Student: What surface does this antibody Fv cover on its target, an HPr domain-containing protein from Eubacteriales?

The target sequence is: MSEVKVMFNTLEDIRKYLRALDSFNGDLDLQYESQIVDGKSLLGILSLGIGKLLNLKLHYGNPDELMEKIGFCCCR

The starting design is: VH: QVQLVQSGAEVKKPGASVKVSCKAFGYTFTSYLIHWVRQAPGQGLEWVGWIFPKNGLTKYAQKFQGRVTMTRDTSISTAYMELSRLRSDDTAVYYCARGIETLRGTSYDVWGQGTMVTVSS VL: DIQMTQSPSSVSASVGDRVTIACRASQDIRKYLNWYQQRPGKAPQLLIYAASSLQSGVPSRFSGSGSGTDFTLTINSLQPEDFATYYCQQGYEFPYTFGGGTKLEIK

The predicted pose of the binder on its target:
């Protein structure tokens, strides 16, 4: 799987997500409508906003490892 | 040269408000968080909150929620912190600082010179 | 909130000495720990970020170590300009908190 839906309901959710990615060897983006930001950038994610349904695109890395680390913020 | 320059010292009475400014030089103001940290005389450092100048989003420490307002004017690269209903234990030096946000958390790489706010009867 | 405890609260030392300052977090913060130096009457300055990474322009006599809950700042061969107060700070979760400080004084 190279794309998954995620949502952050609080600023604390964003910090938890970023901490989970600290050891993740991969390249990923977050997208909201036409805006695309680095999925490992706090400021990028803050630019998209809280409570938005985001599309996470994995360009490089182990997708099973990713889902194990960030499953808590994944959505349908 | 990256620099943060703050407004001058203020003397206030209890119940008043104070607004401290922090002007950024030498970098893209909208690309970093501005944090506010205070230090009471002879005491340690206490985080007040941050503002993201790009969109005005803020986060305040619970202790200050309802008394602090952080704003910015991107046309002059300036952040503001306003603290209302001042009391004597708000006497402190108030610093602004540029936040560096990485996967390994937040650090403050550039600090303003500080603004002394004295609250006395 | 994460409590940051520094020890000692003050230390007296001589130029040329080696000094170690401890910082303990109330919960596991991995390596999300920074160190600052504050000279009297001045704003703090970043020394160490991510527990052990030296900030640009900081002399190599400063070093940081640790992970989890226990962290150490070490200053080798103290210089006159090193007599200051040192603070640790966690960048792990809001609200970001500082240790109480360690004042390094001339013996």

Tutor: It covers a mostly helical patch. Leu11, Leu18, Leu42, Leu43 and Leu46 are hydrophobic, Glu12, Arg15, Arg19 and Asp22 are charged, and Ser47 leads toward a loop carrying Gly49 and Ile50. All structures and binding outcomes here are computed, and none comes from an experiment. H: and L: mark the binder's heavy and light chains, target residues have no prefix, and numbering is sequential along each chain.

Student: The first mutant combines H:Leu57His and L:Tyr92Leu. The leucine rests on Leu46, while the tyrosine lies against Arg19 and makes a backbone hydrogen bond with it. What happens?

Tutor: Computed binding is about the same, so the start remains the working design. The binder shifts: H:His57 meets Gly49 and hydrogen-bonds to the Ile50 backbone, while L:Leu92 only grazes Glu12 and Arg15. H:Glu101 gains a salt bridge with Arg15, but packing on Leu11 is lost, so gains and losses may cancel.

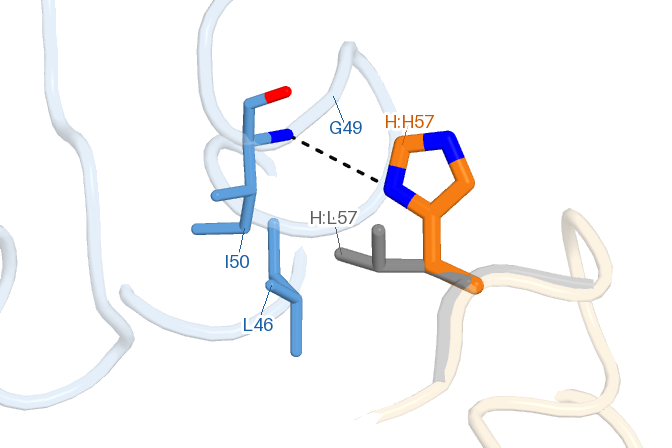
H:Leu57His near Leu46, Gly49 and Ile50, with the old binder overlaid on the new pose, the old side chain gray, the new one orange and target residues blue. Each close-up shows one of several predicted models, with close polar atoms joined by dashes; the description keeps to bonds found in a majority of the models.

Student: What about L:Tyr32Trp, where the tyrosine lies against Arg19?

Tutor: This mutant is predicted to bind better and becomes the working design. Tryptophan stays against Arg19, and its broader ring may suit the positive guanidinium group. Elsewhere, H:Glu101 pairs with Arg15 and H:Leu57 reaches Ile50, though some heavy-chain contact with Leu11, Leu42 and Leu43 goes.

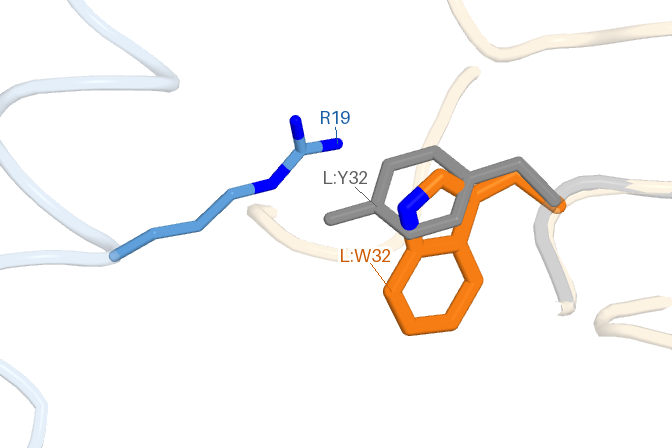
L:Tyr32Trp beside Arg19, with the old binder overlaid on the new pose.

Student: Next come H:Phe29Leu, L:Gly91Gln and L:Phe94Ala. H:Phe29 has no lasting target contact, L:Gly91 skims Arg15, and L:Phe94 now meets Glu12 through packing and a backbone hydrogen bond.

Tutor: Computed binding goes up, and all three edits carry forward. Neither H:Leu29 nor L:Gln91 holds a target contact, and L:Ala94 just brushes Glu12. H:Leu33 moves from Leu43 to Leu46, and H:Phe52 regains Leu43. These contacts don't explain the gain, and no single edit can take the credit.

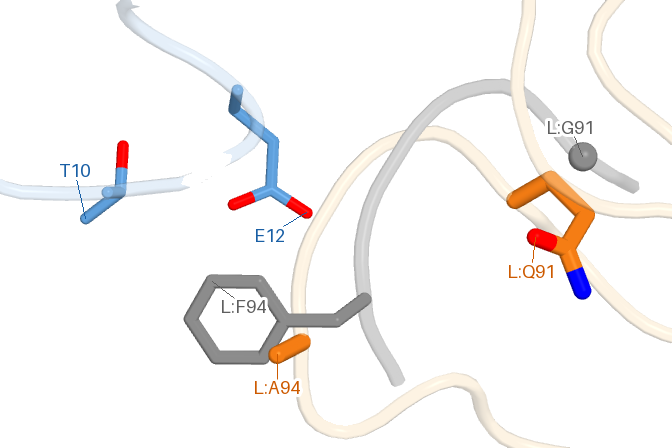
L:Phe94Ala and L:Gly91Gln with Thr10 and Glu12.

Student: H:Glu101 forms a salt bridge with Arg15 and leans on Leu42 and Leu43. How does H:Glu101Arg fare?

Tutor: It is predicted to bind far worse, so glutamate stays. The mutant cannot be placed reliably on the target, leaving its contacts unknown. Putting a positive charge where Arg15 had a negative partner probably turns attraction into repulsion.

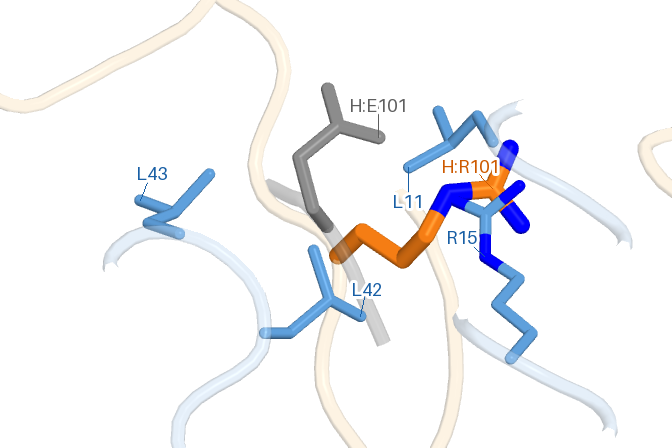
H:Glu101Arg overlaid on the earlier pose, with Leu11, Arg15, Leu42 and Leu43.

Student: And L:Tyr92Arg with L:Ala94Gly? Both existing residues now only graze Glu12.

Tutor: The pair is predicted to weaken binding and is dropped. L:Arg92 still hardly reaches Glu12, while L:Gly94 makes a backbone hydrogen bond with it. The contacts leave the loss unexplained, though glycine might loosen the loop, or extra positive charge might suit this surface poorly.

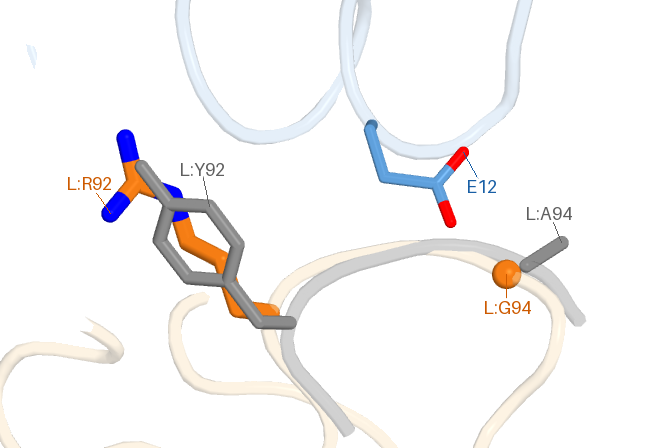
L:Ala94Gly and L:Tyr92Arg near Glu12.

Student: What of H:Leu33Ile with H:Leu57Phe? Both leucines touch Leu46, and H:Leu57 also touches Ile50.

Tutor: That is a much poorer predicted binder, so both leucines remain. H:Ile33 contacts Leu43 and Leu46, but H:Phe57 keeps only Ile50. H:Thr102 also loses its backbone hydrogen bond with Arg15, and H:Leu103 its packing against Arg19. The new shapes may disturb how the heavy chain sits, although the two effects cannot be separated.

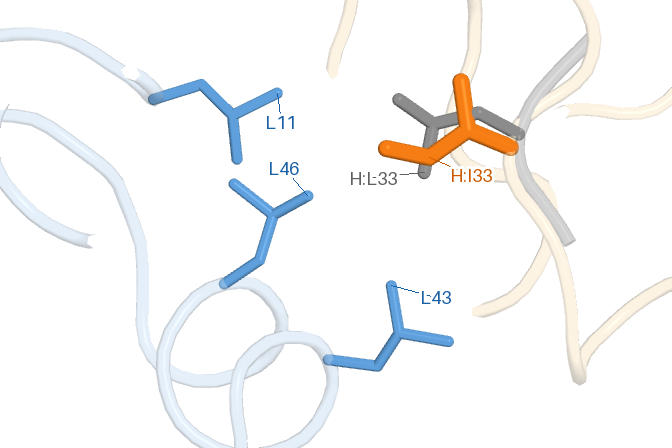
H:Leu33Ile with Leu11, Leu43 and Leu46.

Student: L:Arg30 sits near the similarly charged Arg19, and L:Trp32 lies against that same residue. What do L:Arg30Glu and L:Trp32Asp do?

Tutor: Together they are predicted to strengthen binding, and both join the working design. Each acid touches Arg19 only lightly, and H:Arg104 is now near it too. The likely benefit is electrostatic: a repelling charge gives way to a negative patch. Arg19 seems to accept either a ring or an acid nearby, but the aspartate's own contribution is unknown.

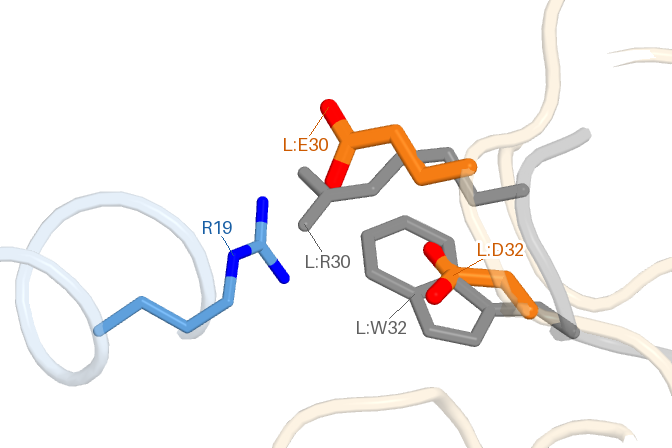
L:Trp32Asp and L:Arg30Glu beside Arg19.

Student: Consider H:Leu57Tyr, H:Leu103Asp and H:Arg104Asp. H:Leu57 covers Leu46 and Ile50, H:Leu103 rests on Leu18 and Arg19 with a backbone hydrogen bond to the latter, and H:Arg104 is close to Arg19.

Tutor: Computed binding goes down, and none is kept. H:Tyr57 touches Gly49 and Ile50 but leaves Leu46. H:Asp103 keeps the backbone bond, loses the packing and sits near the negative Asp22, while H:Asp104 skims Arg19. Lost hydrophobic contact and new repulsion plausibly outweigh the salt bridges that L:Glu30 and L:Asp32 gain with Arg19.

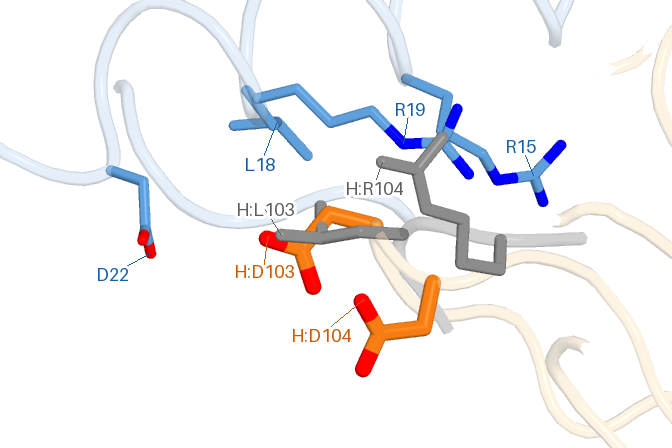
H:Leu103Asp and H:Arg104Asp with Arg15, Leu18, Arg19 and Asp22.

Student: And H:Arg104Glu alone, reversing that positive charge near Arg19?

Tutor: Predicted binding hardly moves, so arginine stays. H:Glu104 makes only glancing contact with Arg19, which again forms salt bridges with L:Glu30 and L:Asp32. Such bridges may barely repay the cost of shedding water. This also hints that the previous loss owes more to the edits at H:Leu57 or H:Leu103.

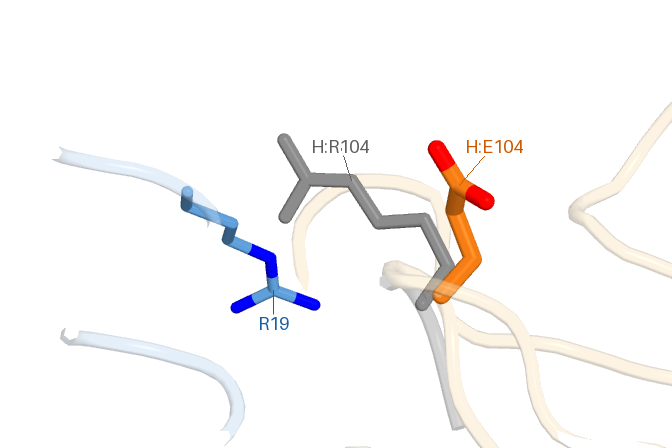
H:Arg104Glu beside Arg19.

Student: L:Tyr92 has just a faint contact with Glu12. What follows from L:Tyr92Asn?

Tutor: It is predicted to bind about as well, and the working design stands. Asparagine is equally peripheral, which probably explains the tolerance, even though L:Glu30 gains a salt bridge with Arg19.

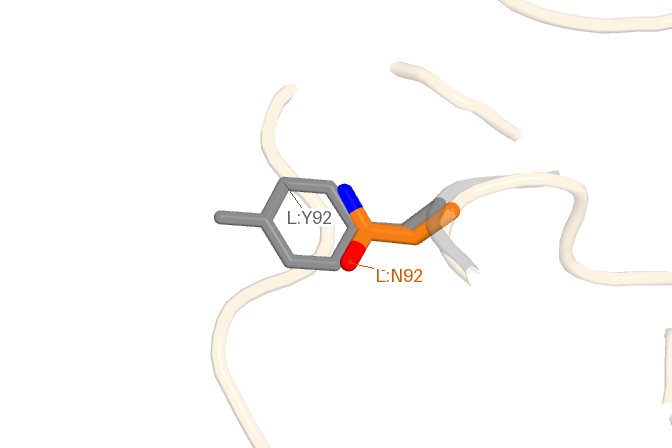
L:Tyr92Asn, with no target residue near enough to show.

Student: How about H:Tyr32His, H:Thr106Arg and L:Tyr96Lys? H:Tyr32 brushes Leu43, H:Thr106 hydrogen-bonds to Arg15, and L:Tyr96 lies against Glu12 and hydrogen-bonds to it.

Tutor: This mutant is predicted to bind far more weakly and is set aside. H:His32 still brushes Leu43. H:Arg106 presses against Arg15 and approaches Arg19, while L:Lys96 leaves Glu12 and sits near Arg15. The backbone hydrogen bonds of H:Thr102 and H:Leu103 disappear too. Crowded positive charges and lost hydrogen bonds are the likely causes, despite new salt bridges from L:Glu30 and L:Asp32.

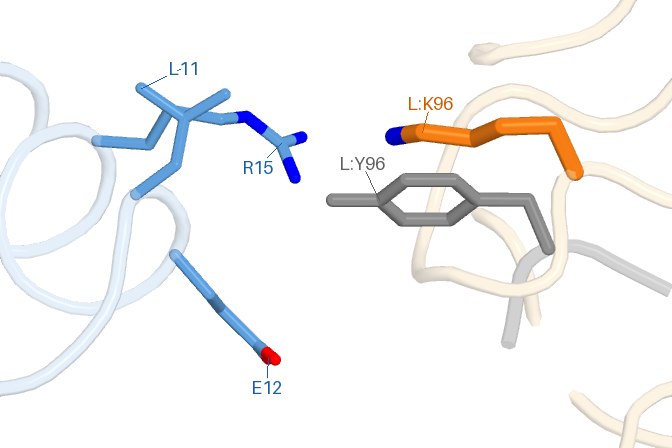
L:Tyr96Lys with Leu11, Glu12 and Arg15.

Student: What does L:Glu93Asn do, given that the glutamate only skims Glu12?

Tutor: Computed binding stays level, and the edit is not adopted. Asparagine also skims Glu12, and L:Ala94 gains a backbone hydrogen bond there. This side chain seems to contribute little.

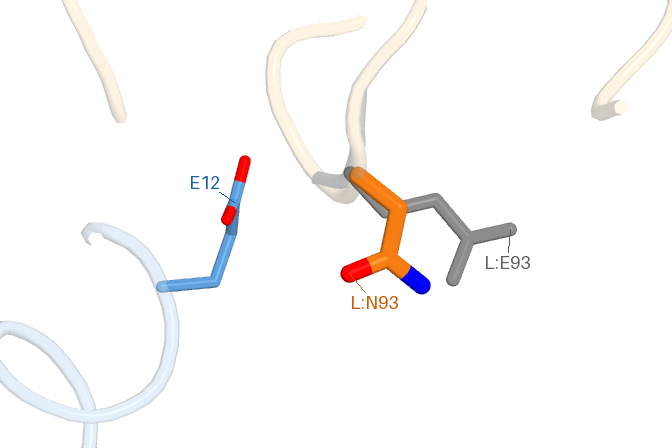
L:Glu93Asn near Glu12.

Student: H:Lys54 rests against Ser47. What about H:Lys54Leu?

Tutor: It is a comparable predicted binder, so lysine remains. Leucine scarcely reaches Ser47, suggesting that this contact is dispensable.

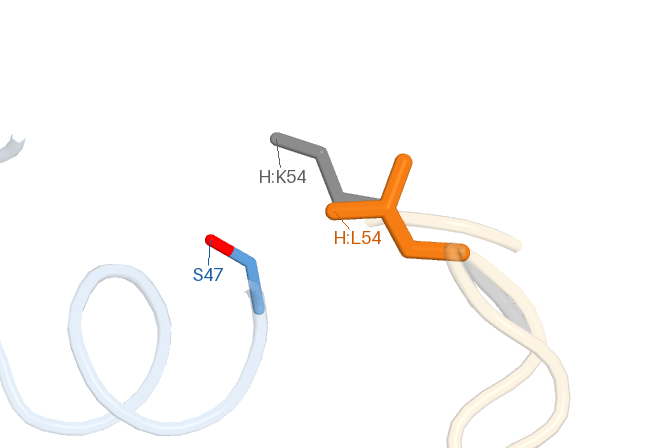
H:Lys54Leu beside Ser47.

Student: And H:Thr102Asp, where threonine has a backbone hydrogen bond with Arg15?

Tutor: Predicted binding is essentially unchanged, and threonine stays. Aspartate makes the same bond, presumably because a backbone interaction depends little on the side chain.

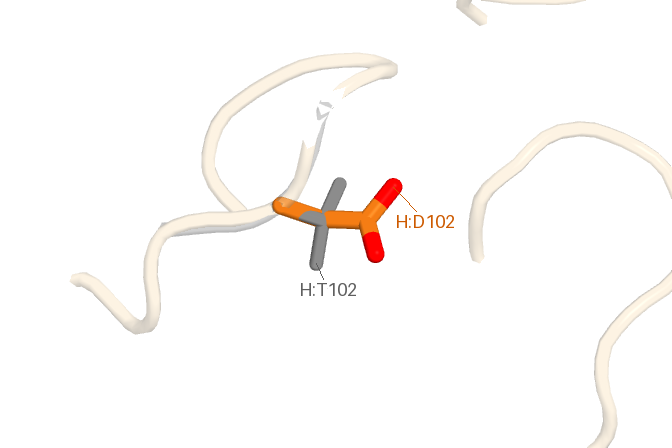
H:Thr102Asp, with no target residue close enough to draw.

Student: What happens with H:Thr102Ser, L:Glu30Tyr and L:Glu93Asp? The threonine has that backbone bond, L:Glu30 grazes Arg19, and L:Glu93 grazes Glu12.

Tutor: The mutant is predicted to bind similarly, and none of its edits carries forward. H:Ser102 keeps the bond, L:Tyr30 has no stable target contact, and L:Asp93 sits near the negative Glu12. H:Leu33 gains contact with Leu43 and L:Ala94 a backbone bond with Glu12, which may compensate. It is also possible that removing L:Arg30 matters more than having an acid there.

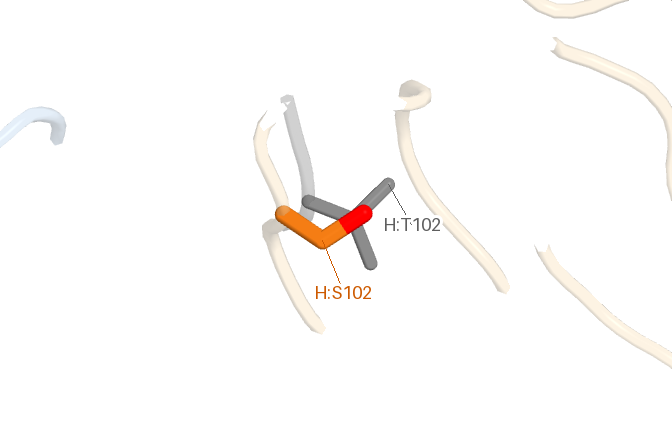
H:Thr102Ser, with no target residue within drawing distance.

Student: Which design comes out best overall?

Tutor: The working design carrying H:Phe29Leu, L:Arg30Glu, L:Tyr32Asp, L:Gly91Gln and L:Phe94Ala. It is predicted to bind far better than the start, and its interface is modelled with confidence.

Its sequence is: VH: QVQLVQSGAEVKKPGASVKVSCKAFGYTLTSYLIHWVRQAPGQGLEWVGWIFPKNGLTKYAQKFQGRVTMTRDTSISTAYMELSRLRSDDTAVYYCARGIETLRGTSYDVWGQGTMVTVSS VL: DIQMTQSPSSVSASVGDRVTIACRASQDIEKDLNWYQQRPGKAPQLLIYAASSLQSGVPSRFSGSGSGTDFTLTINSLQPEDFATYYCQQQYEAPYTFGGGTKLEIK

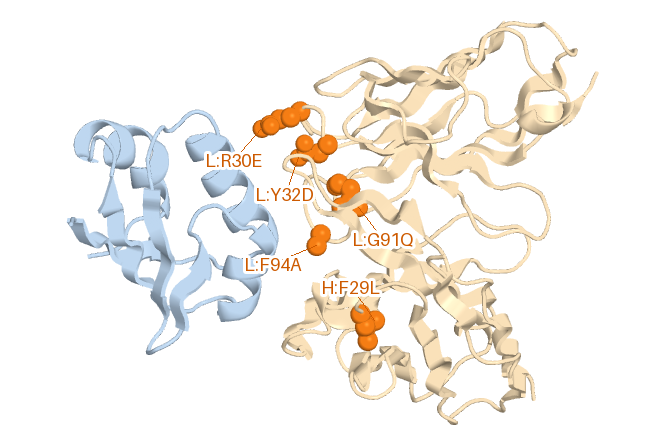
The whole final complex, with the target pale blue, the binder pale orange and side chains that differ from the start as orange spheres.

Student: So what does this target want from a binder?

Tutor: The predictions favor hydrophobic cover for its leucines: aromatic H:Trp50 and H:Phe52 over Leu11, Leu43 and Leu46, H:Leu57 on Leu46 and Ile50, and H:Leu103 on Leu18. They also favor matched polar partners, most clearly the acid H:Glu101 at Arg15. Neutral hydrogen-bonding side chains complete the set, with H:Thr106 at Arg15, L:Tyr96 at Glu12 and H:Asn55 at the backbone of Leu46 and Ser47. Near Arg19, L:Glu30 with L:Asp32 is preferred to arginine with tryptophan.

H:Lys54, H:Thr102, H:Arg104, L:Tyr92 and L:Glu93 each tolerate the edit made there alone. The predictions argue against positive charge beside Arg15 and, less certainly because those edits come in groups, against an acid beside Asp22 or reshaping the leucines around Leu46. Extra salt bridges alone do not guarantee tighter predicted binding.